# Tuning a helical minibinder against a Vibrio YrbL family protein

The starting design was a 63-residue minibinder aimed at a YrbL family protein from Vibrio.

Target sequence: MIILNQADFLTEGYTRKCYINPDDKSKILKIIKPECGKQLDINDIEKFYLSRVKHHGIIAECYQEVETNLGMAMAFEHVVDFNLETSRSISYYLREGIISKSKGKILIANLFDSAISSGIYVRDTNLDNILIKKNEKCEFSPIFIDGYGAITFDYKLYRNIYFKFLSKARTRKTKKEH

Starting binder: MTEEERREFKEDLRMFLEDVKAGEMTPEFAALMFDQFVRQARLGGASKEEIQAIFEGYRRALQ

This is the structural model for those sequences.
């Protein structure tokens, strides 16, 4: 069982709190918020989806469930720059003027083209779902950490897995909305 | 249907049949997905022999 403290807290979204794993800092642990209940199975859905789609270098890796003092967590890749600091979102890079709007469009387009080539369903246009991994040469590699696949165990999840040409079509539409 | 699309279809079908055999979805969803596979195969120009092979694969996956 992993013991999580306030110092391990990284960030939170609408449904999950994210912690850096103190026993393995190459991993983040996503825990469903108590108010969201057990029926929001987003961790299980993402694991199921990612096990059935080629996503390496496109979406942060999903590993396995881990027991913590704060409840069951799902372990995901901790996306970090070359200096091991947590990578920032493309939203941050654009807002702070670290990259131009035109450079941002190129990075987003390249990531979406990789997702389309792999048959990945991207449902969400939110740029906070894209982190920028910076290497030692200041080269930028975009990667999705959220907004892919489905949010429920239903017909849509299975359709997105078993009919990748439909997933490609939707992801092309999402790309154009940027 | 292009050669790439045909290859992708076969891989998707294989993955689906493996998941049916493993009990990964309800029989209702399995039937809906299978009907869609047969429809896509027919639209893609599958022969009667190819359609029969798809049905045989599904029957074996169900036991």
């Amino acid at each position: 069982m992993i013991i999580l403290n306030q110092a391990d807290f990284l960030t939170e979204g609408y449904t999950r709190k994210c912690y850096i794993n103190p026993d393995d800092k190459s991993k983040i642990l996503k825990i469903i918020k108590p108010e969201c209940g057990k029926q929001l199975d987003i961790n299980d859905i993402e694991k199921f989806y990612l096990s059935r789609v080629k996503h390496h270098g496109i979406i942060a890796e999903c590993y396995q469930e881990v027991e913590t003092n704060l409840g069951m967590a799902m372990a995901f890749e901790h996306v970090v720059d070359f200096n091991l600091e947590t990578s920032r979102s493309i939203s941050y890079y654009l807002r702070e003027g670290i990259i131009s709007k035109s450079k941002g469009k190129i990075l987003i387009a390249n990531l979406f083209d990789s997702a389309i080539s792999s048959g990945i369903y991207v449902r969400d246009t939110n740029l906070d779902n894209i982190l920028i991994k910076k290497n030692e040469k200041c080269e930028f590699s975009p990667i999705f950490i959220d907004g892919y696949g489905a949010i429920t165990f239903d017909y849509k999840l299975y359709r997105n897995i078993y009919f990748k040409f439909l997933s490609k079509a939707r992801t092309r539409k999402t790309k154009k909305e940027h | 249907m292009t050669e790439e699309e045909r290859r992708e279809f076969k891989e998707d079908l294989r993955m689906f049949l493996e998941d049916v055999k493993a009990g990964e979805m309800t029989p209702e969803f399995a039937a809906l997905m299978f009907d869609q596979f047969v429809r896509q195969a027919r639209l893609g120009g599958a022969s009667k022999e190819e359609i029969q092979a798809i049905f045989e694969g599904y029957r074996r996956a169900l036991q």

Two binder helices and their connecting loop lay against a largely helical, aromatic patch of the target. The first helix met the target's R52, Y162, K164 and K168, the loop met F48, Y158 and Y162, and the second helix ran from D154 and Y155 to F165. Every structure described here, and every gain or loss, is a computational estimate rather than a measurement.

## The helices and their connecting loop

The first mutant combined D12E and M25F, and its predicted binding was, in short, far worse. The binder's D12 had formed a salt bridge with the target's K164, while M25 lay against Y158 and Y162. Both replacements were larger, but with no reliable pose, neither could be singled out.

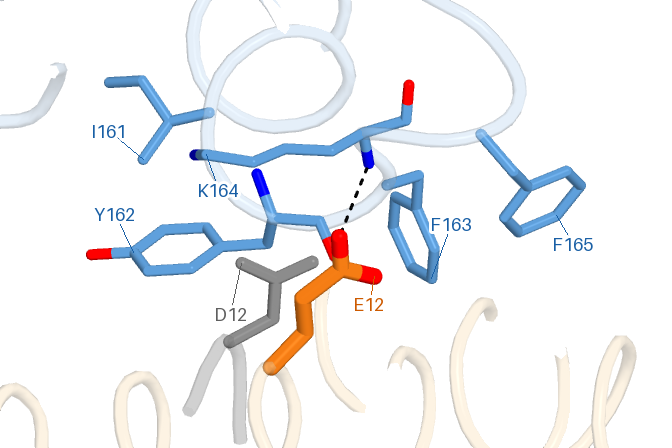
D12E near the target's I161 to F165, with the old side chain gray, the new one orange and target residues blue. These views use one predicted model apiece and draw its polar contacts as dashes; the text counts only contacts that most of the models share.

Introducing M33E and Q36H sharply decreased predicted affinity. The binder's M33 had rested on the target's Y155, Y158 and Y162, and Q36 on F163. Burying a charge among those rings would probably be costly, though this mutant could not be placed with confidence and the histidine may have contributed.

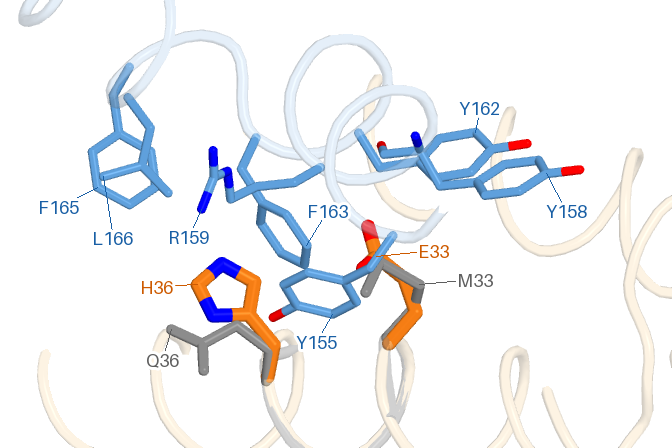
M33E and Q36H, overlaid on the earlier pose, near the target's Y155, Y158, Y162 and F163.

Predicted affinity after F16Y stood above that of the starting design, making this mutant the current lead. Tyrosine kept the ring and added a hydroxyl. Both residues leaned on the target's Y162, so the contacts did not explain the gain.

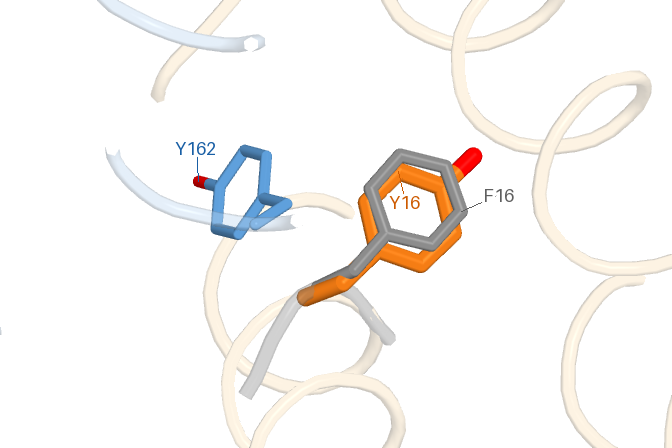
F16Y beside the target's Y162.

In a word, the prediction for M33T was worse. In the current lead, M33 reached the target's Y155, Y158, Y162 and F163, whereas threonine touched only F163. The short, branched side chain apparently could not span this aromatic surface as flexible methionine had.

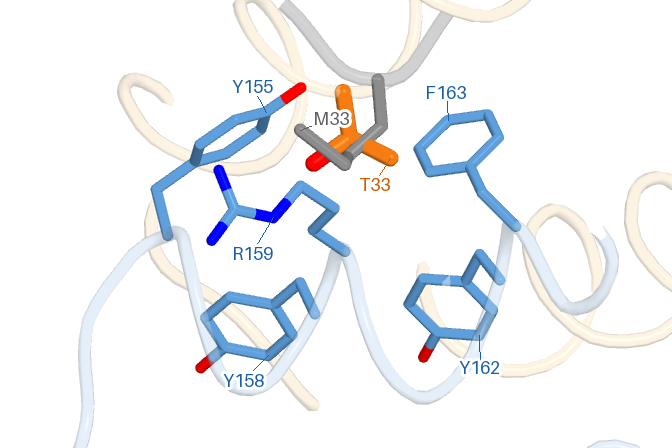
M33T among the target's Y155, Y158, Y162 and F163.

## The loop and its flanking residues

Introducing D19Q and F29L greatly lowered predicted affinity. The binder's D19 had made a salt bridge to the target's R52 and a hydrogen bond to Y162, while F29 covered D154, Y155 and Y158. Losing either the charge or the ring could have mattered, and no dependable pose emerged.

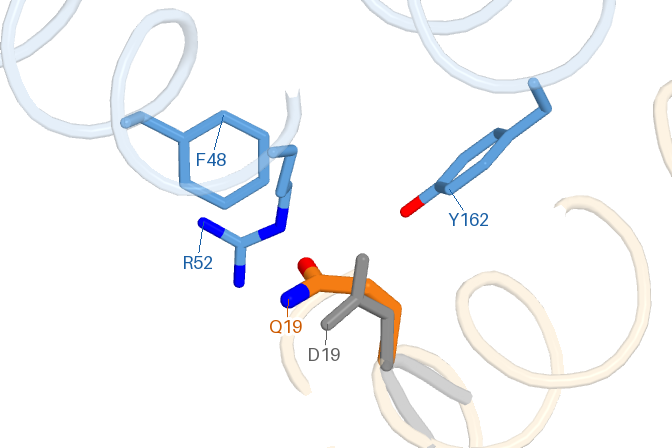
D19Q, overlaid on the earlier pose, near the target's F48, R52 and Y162.

With D19M alone, predicted affinity fell far below that of the current lead, and the binder's placement was uncertain. Methionine could reproduce neither the salt bridge to the target's R52 nor the hydrogen bond to Y162, suggesting that this position needed its carboxylate.

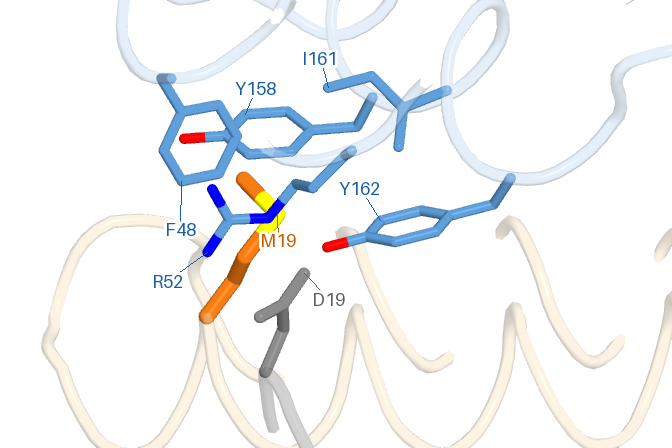
D19M, overlaid on the earlier pose, near the target's R52, Y158 and Y162.

The computed verdict on M25F by itself was much worse. A rigid ring may have fitted poorly where methionine had nestled against the target's Y158 and Y162, although no trustworthy pose was available to show it. This mutation could have accounted for the first mutant's loss, leaving the effect of D12E unresolved.

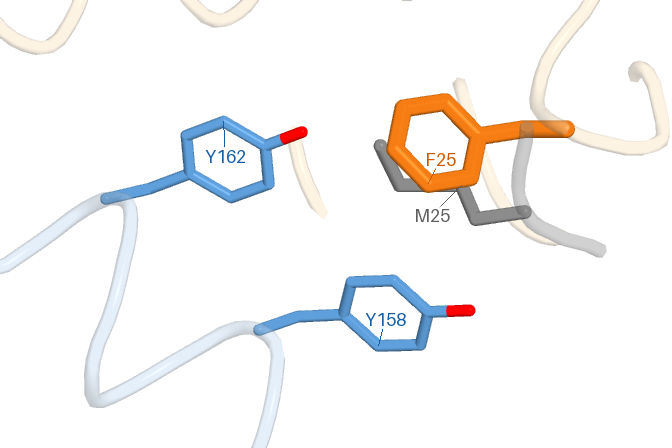
M25F beside the target's Y158 and Y162.

Introducing E24H also cut predicted affinity steeply. The binder's E24 had lain against the target's F48 and hydrogen-bonded through its backbone to Y158. Histidine has the same backbone atoms, so the altered shape or lost charge was the likelier cause, but the pose was too uncertain to tell.

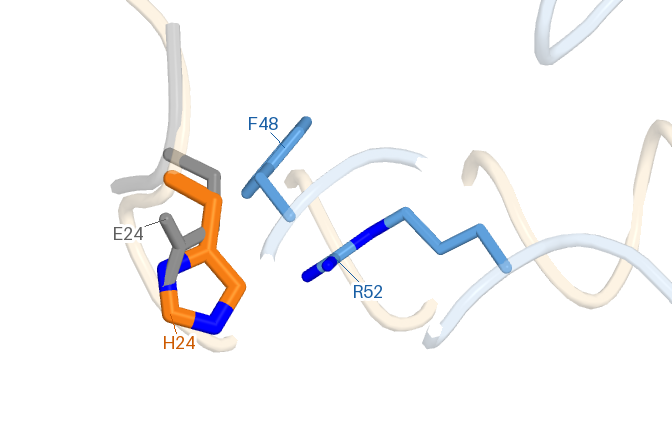
E24H near the target's F48 and R52.

## The helix faces along Y162 and F163

Predicted affinity after D19I and M33F stood far below that of the current lead, with no convincing pose. Isoleucine, like methionine before it, removed the carboxylate that engaged the target's R52 and Y162. That alone might have sufficed, so little could be learned about phenylalanine at binder position 33.

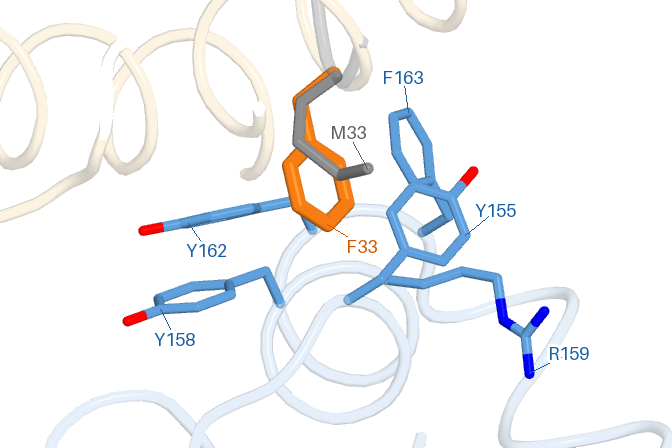
M33F, overlaid on the earlier pose, among the target's Y155, Y158, Y162 and F163.

Summed up briefly, D12E with Y16W was predicted to be far worse. Both original residues had touched the target's Y162, and D12 also paired with K164. Enlarging both may have crowded that spot, but the model found no secure placement and the two effects could not be separated.

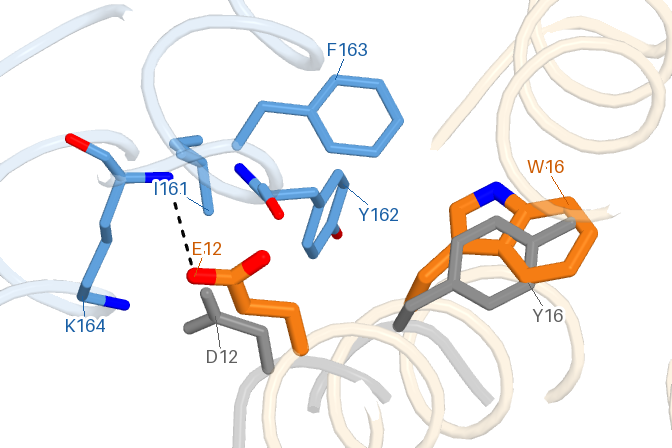
D12E and Y16W near the target's I161 to K164.

Introducing M15L and Q40F greatly increased predicted affinity, and both joined the current lead. L15 kept methionine's contacts with the target's R52 and Y162. F40 kept glutamine's contacts with F163 and F165 and also reached L166. A nonpolar ring plausibly suited that oily patch better than an amide, although leucine, which favors helices, may have shared the credit.

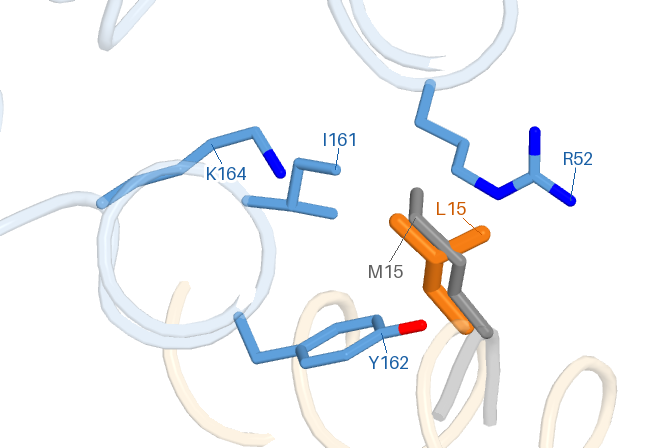
M15L near the target's R52, I161, Y162 and K164.

After F37G, predicted affinity lay far beneath that of the current lead, and the pose was no longer reliable. The binder's F37 had pressed against the target's Y162 and F163. Glycine probably left a cavity there, and its flexibility may also have weakened the helix.

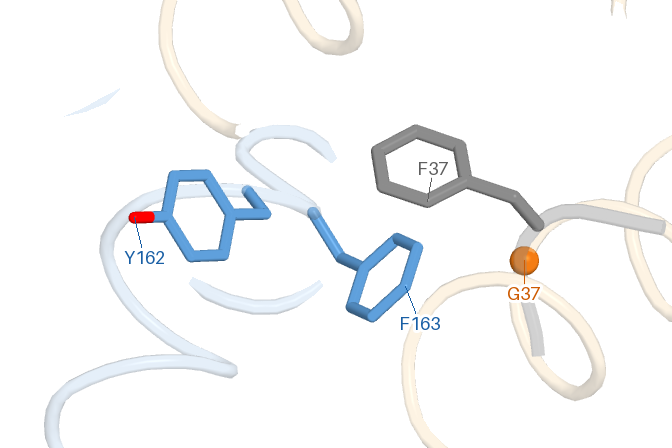
F37G, overlaid on the earlier pose, beside the target's Y162 and F163.

## From R52 across to Y155

If I had to sum up the prediction for E18R in a word, it would be better, and the mutation was carried forward. The binder's E18 had made no consistent contact with the target, while R18 sat near the target's R52. Like charges normally repel, so the contacts offered no explanation.

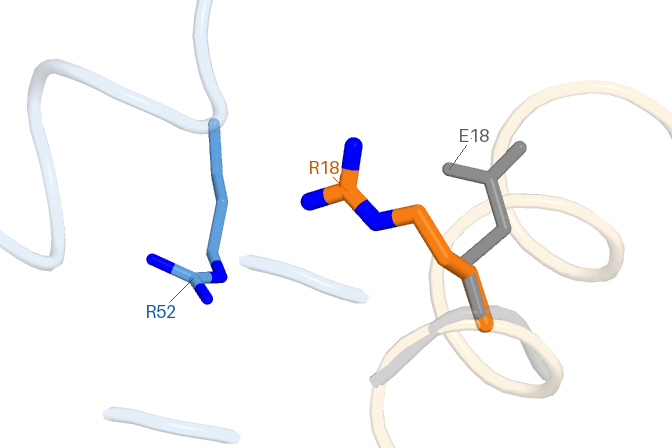
E18R near the target's R52.

Introducing M25F and M33F markedly decreased predicted affinity. F25 still met the target's Y158 and Y162, and F33 added R159 to methionine's partners. However, the binder's E24 lost its contact with F48 and its backbone hydrogen bond to Y158, and F29 lost D154. The bulkier rings seemed to have displaced their neighbors, so an added contact did not mean a better fit.

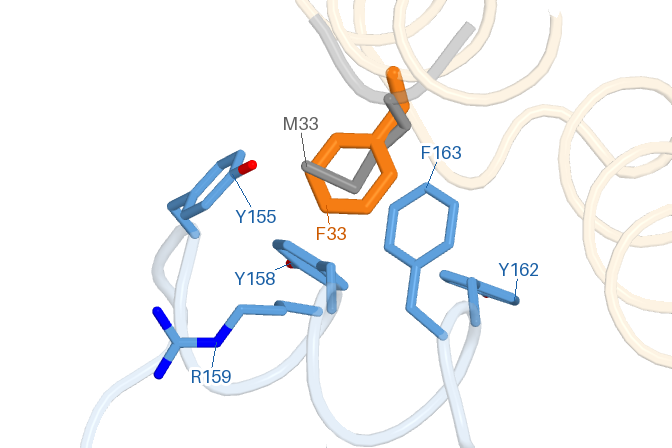
M33F among the target's Y155, Y158, R159, Y162 and F163.

Predicted affinity after D12Q stood far below that of the current lead. Glutamine still touched the target's Y162 and K164 and hydrogen-bonded to the K164 backbone, but the salt bridge was gone. Charge probably mattered here. Length may have too, since both mutants carrying D12E had fared badly, though each included another mutation.

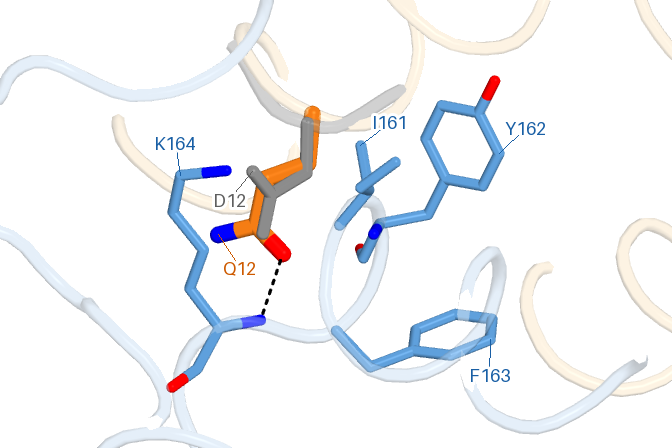
D12Q near the target's I161 to K164.

The prediction for F29Y with L32R was, in a word, better, and both were kept. Y29 still covered the target's D154, Y155 and Y158, and R32 rested on Y155 as leucine had. More polar side chains may have suited the surface near the acidic D154, but the contacts were unchanged and neither mutation was tested alone.

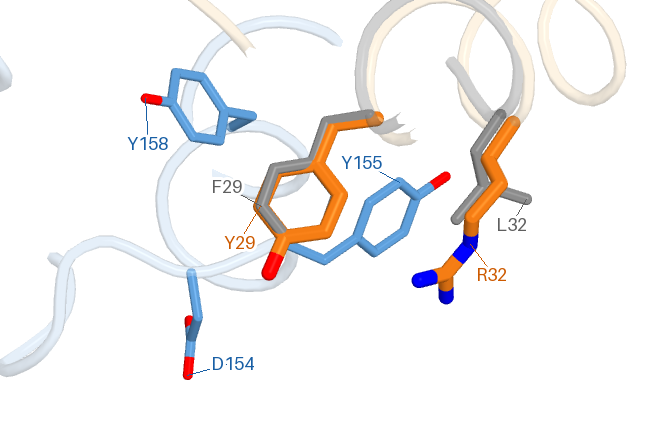
F29Y and L32R near the target's D154, Y155 and Y158.

## The whole interface

The best design carried M15L, F16Y, E18R, F29Y, L32R and Q40F. It was predicted to bind far better than the starting design, with a confidently modelled interface.

Final binder: MTEEERREFKEDLRLYLRDVKAGEMTPEYAARMFDQFVRFARLGGASKEEIQAIFEGYRRALQ

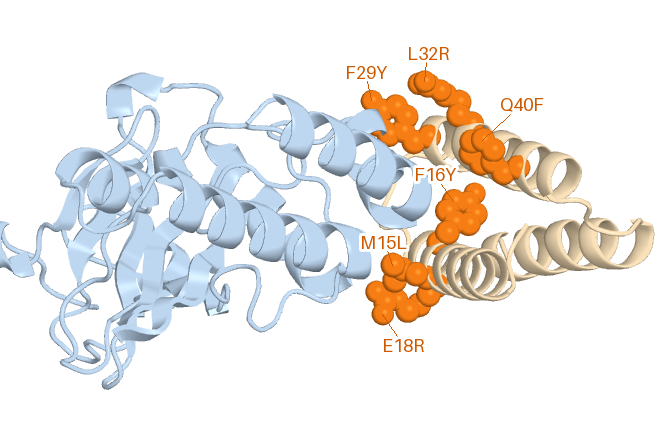
The final complex, with the target pale blue, the binder pale orange and side chains that differ from the start as orange spheres.

The predictions favored a binder that covered the target's aromatic patch around Y162 and paired acids with the basic residues beside it. On the binder, that meant aspartate at 12 for K164 and at 19 for R52 and Y162, glutamate at 24 beside F48, flexible methionines at 25 and 33, and phenylalanine at 37. E8, never varied, paired with the target's K168.

They also favored tyrosine at binder position 16 and arginine at 18, for unclear reasons, and two combinations: L15 with F40, which reached the target's L166, and Y29 with R32 over Y155. They argued against neutral replacements at 12 or 19, histidine at 24, phenylalanine at 25, and shrinking the side chains at 33 or 37.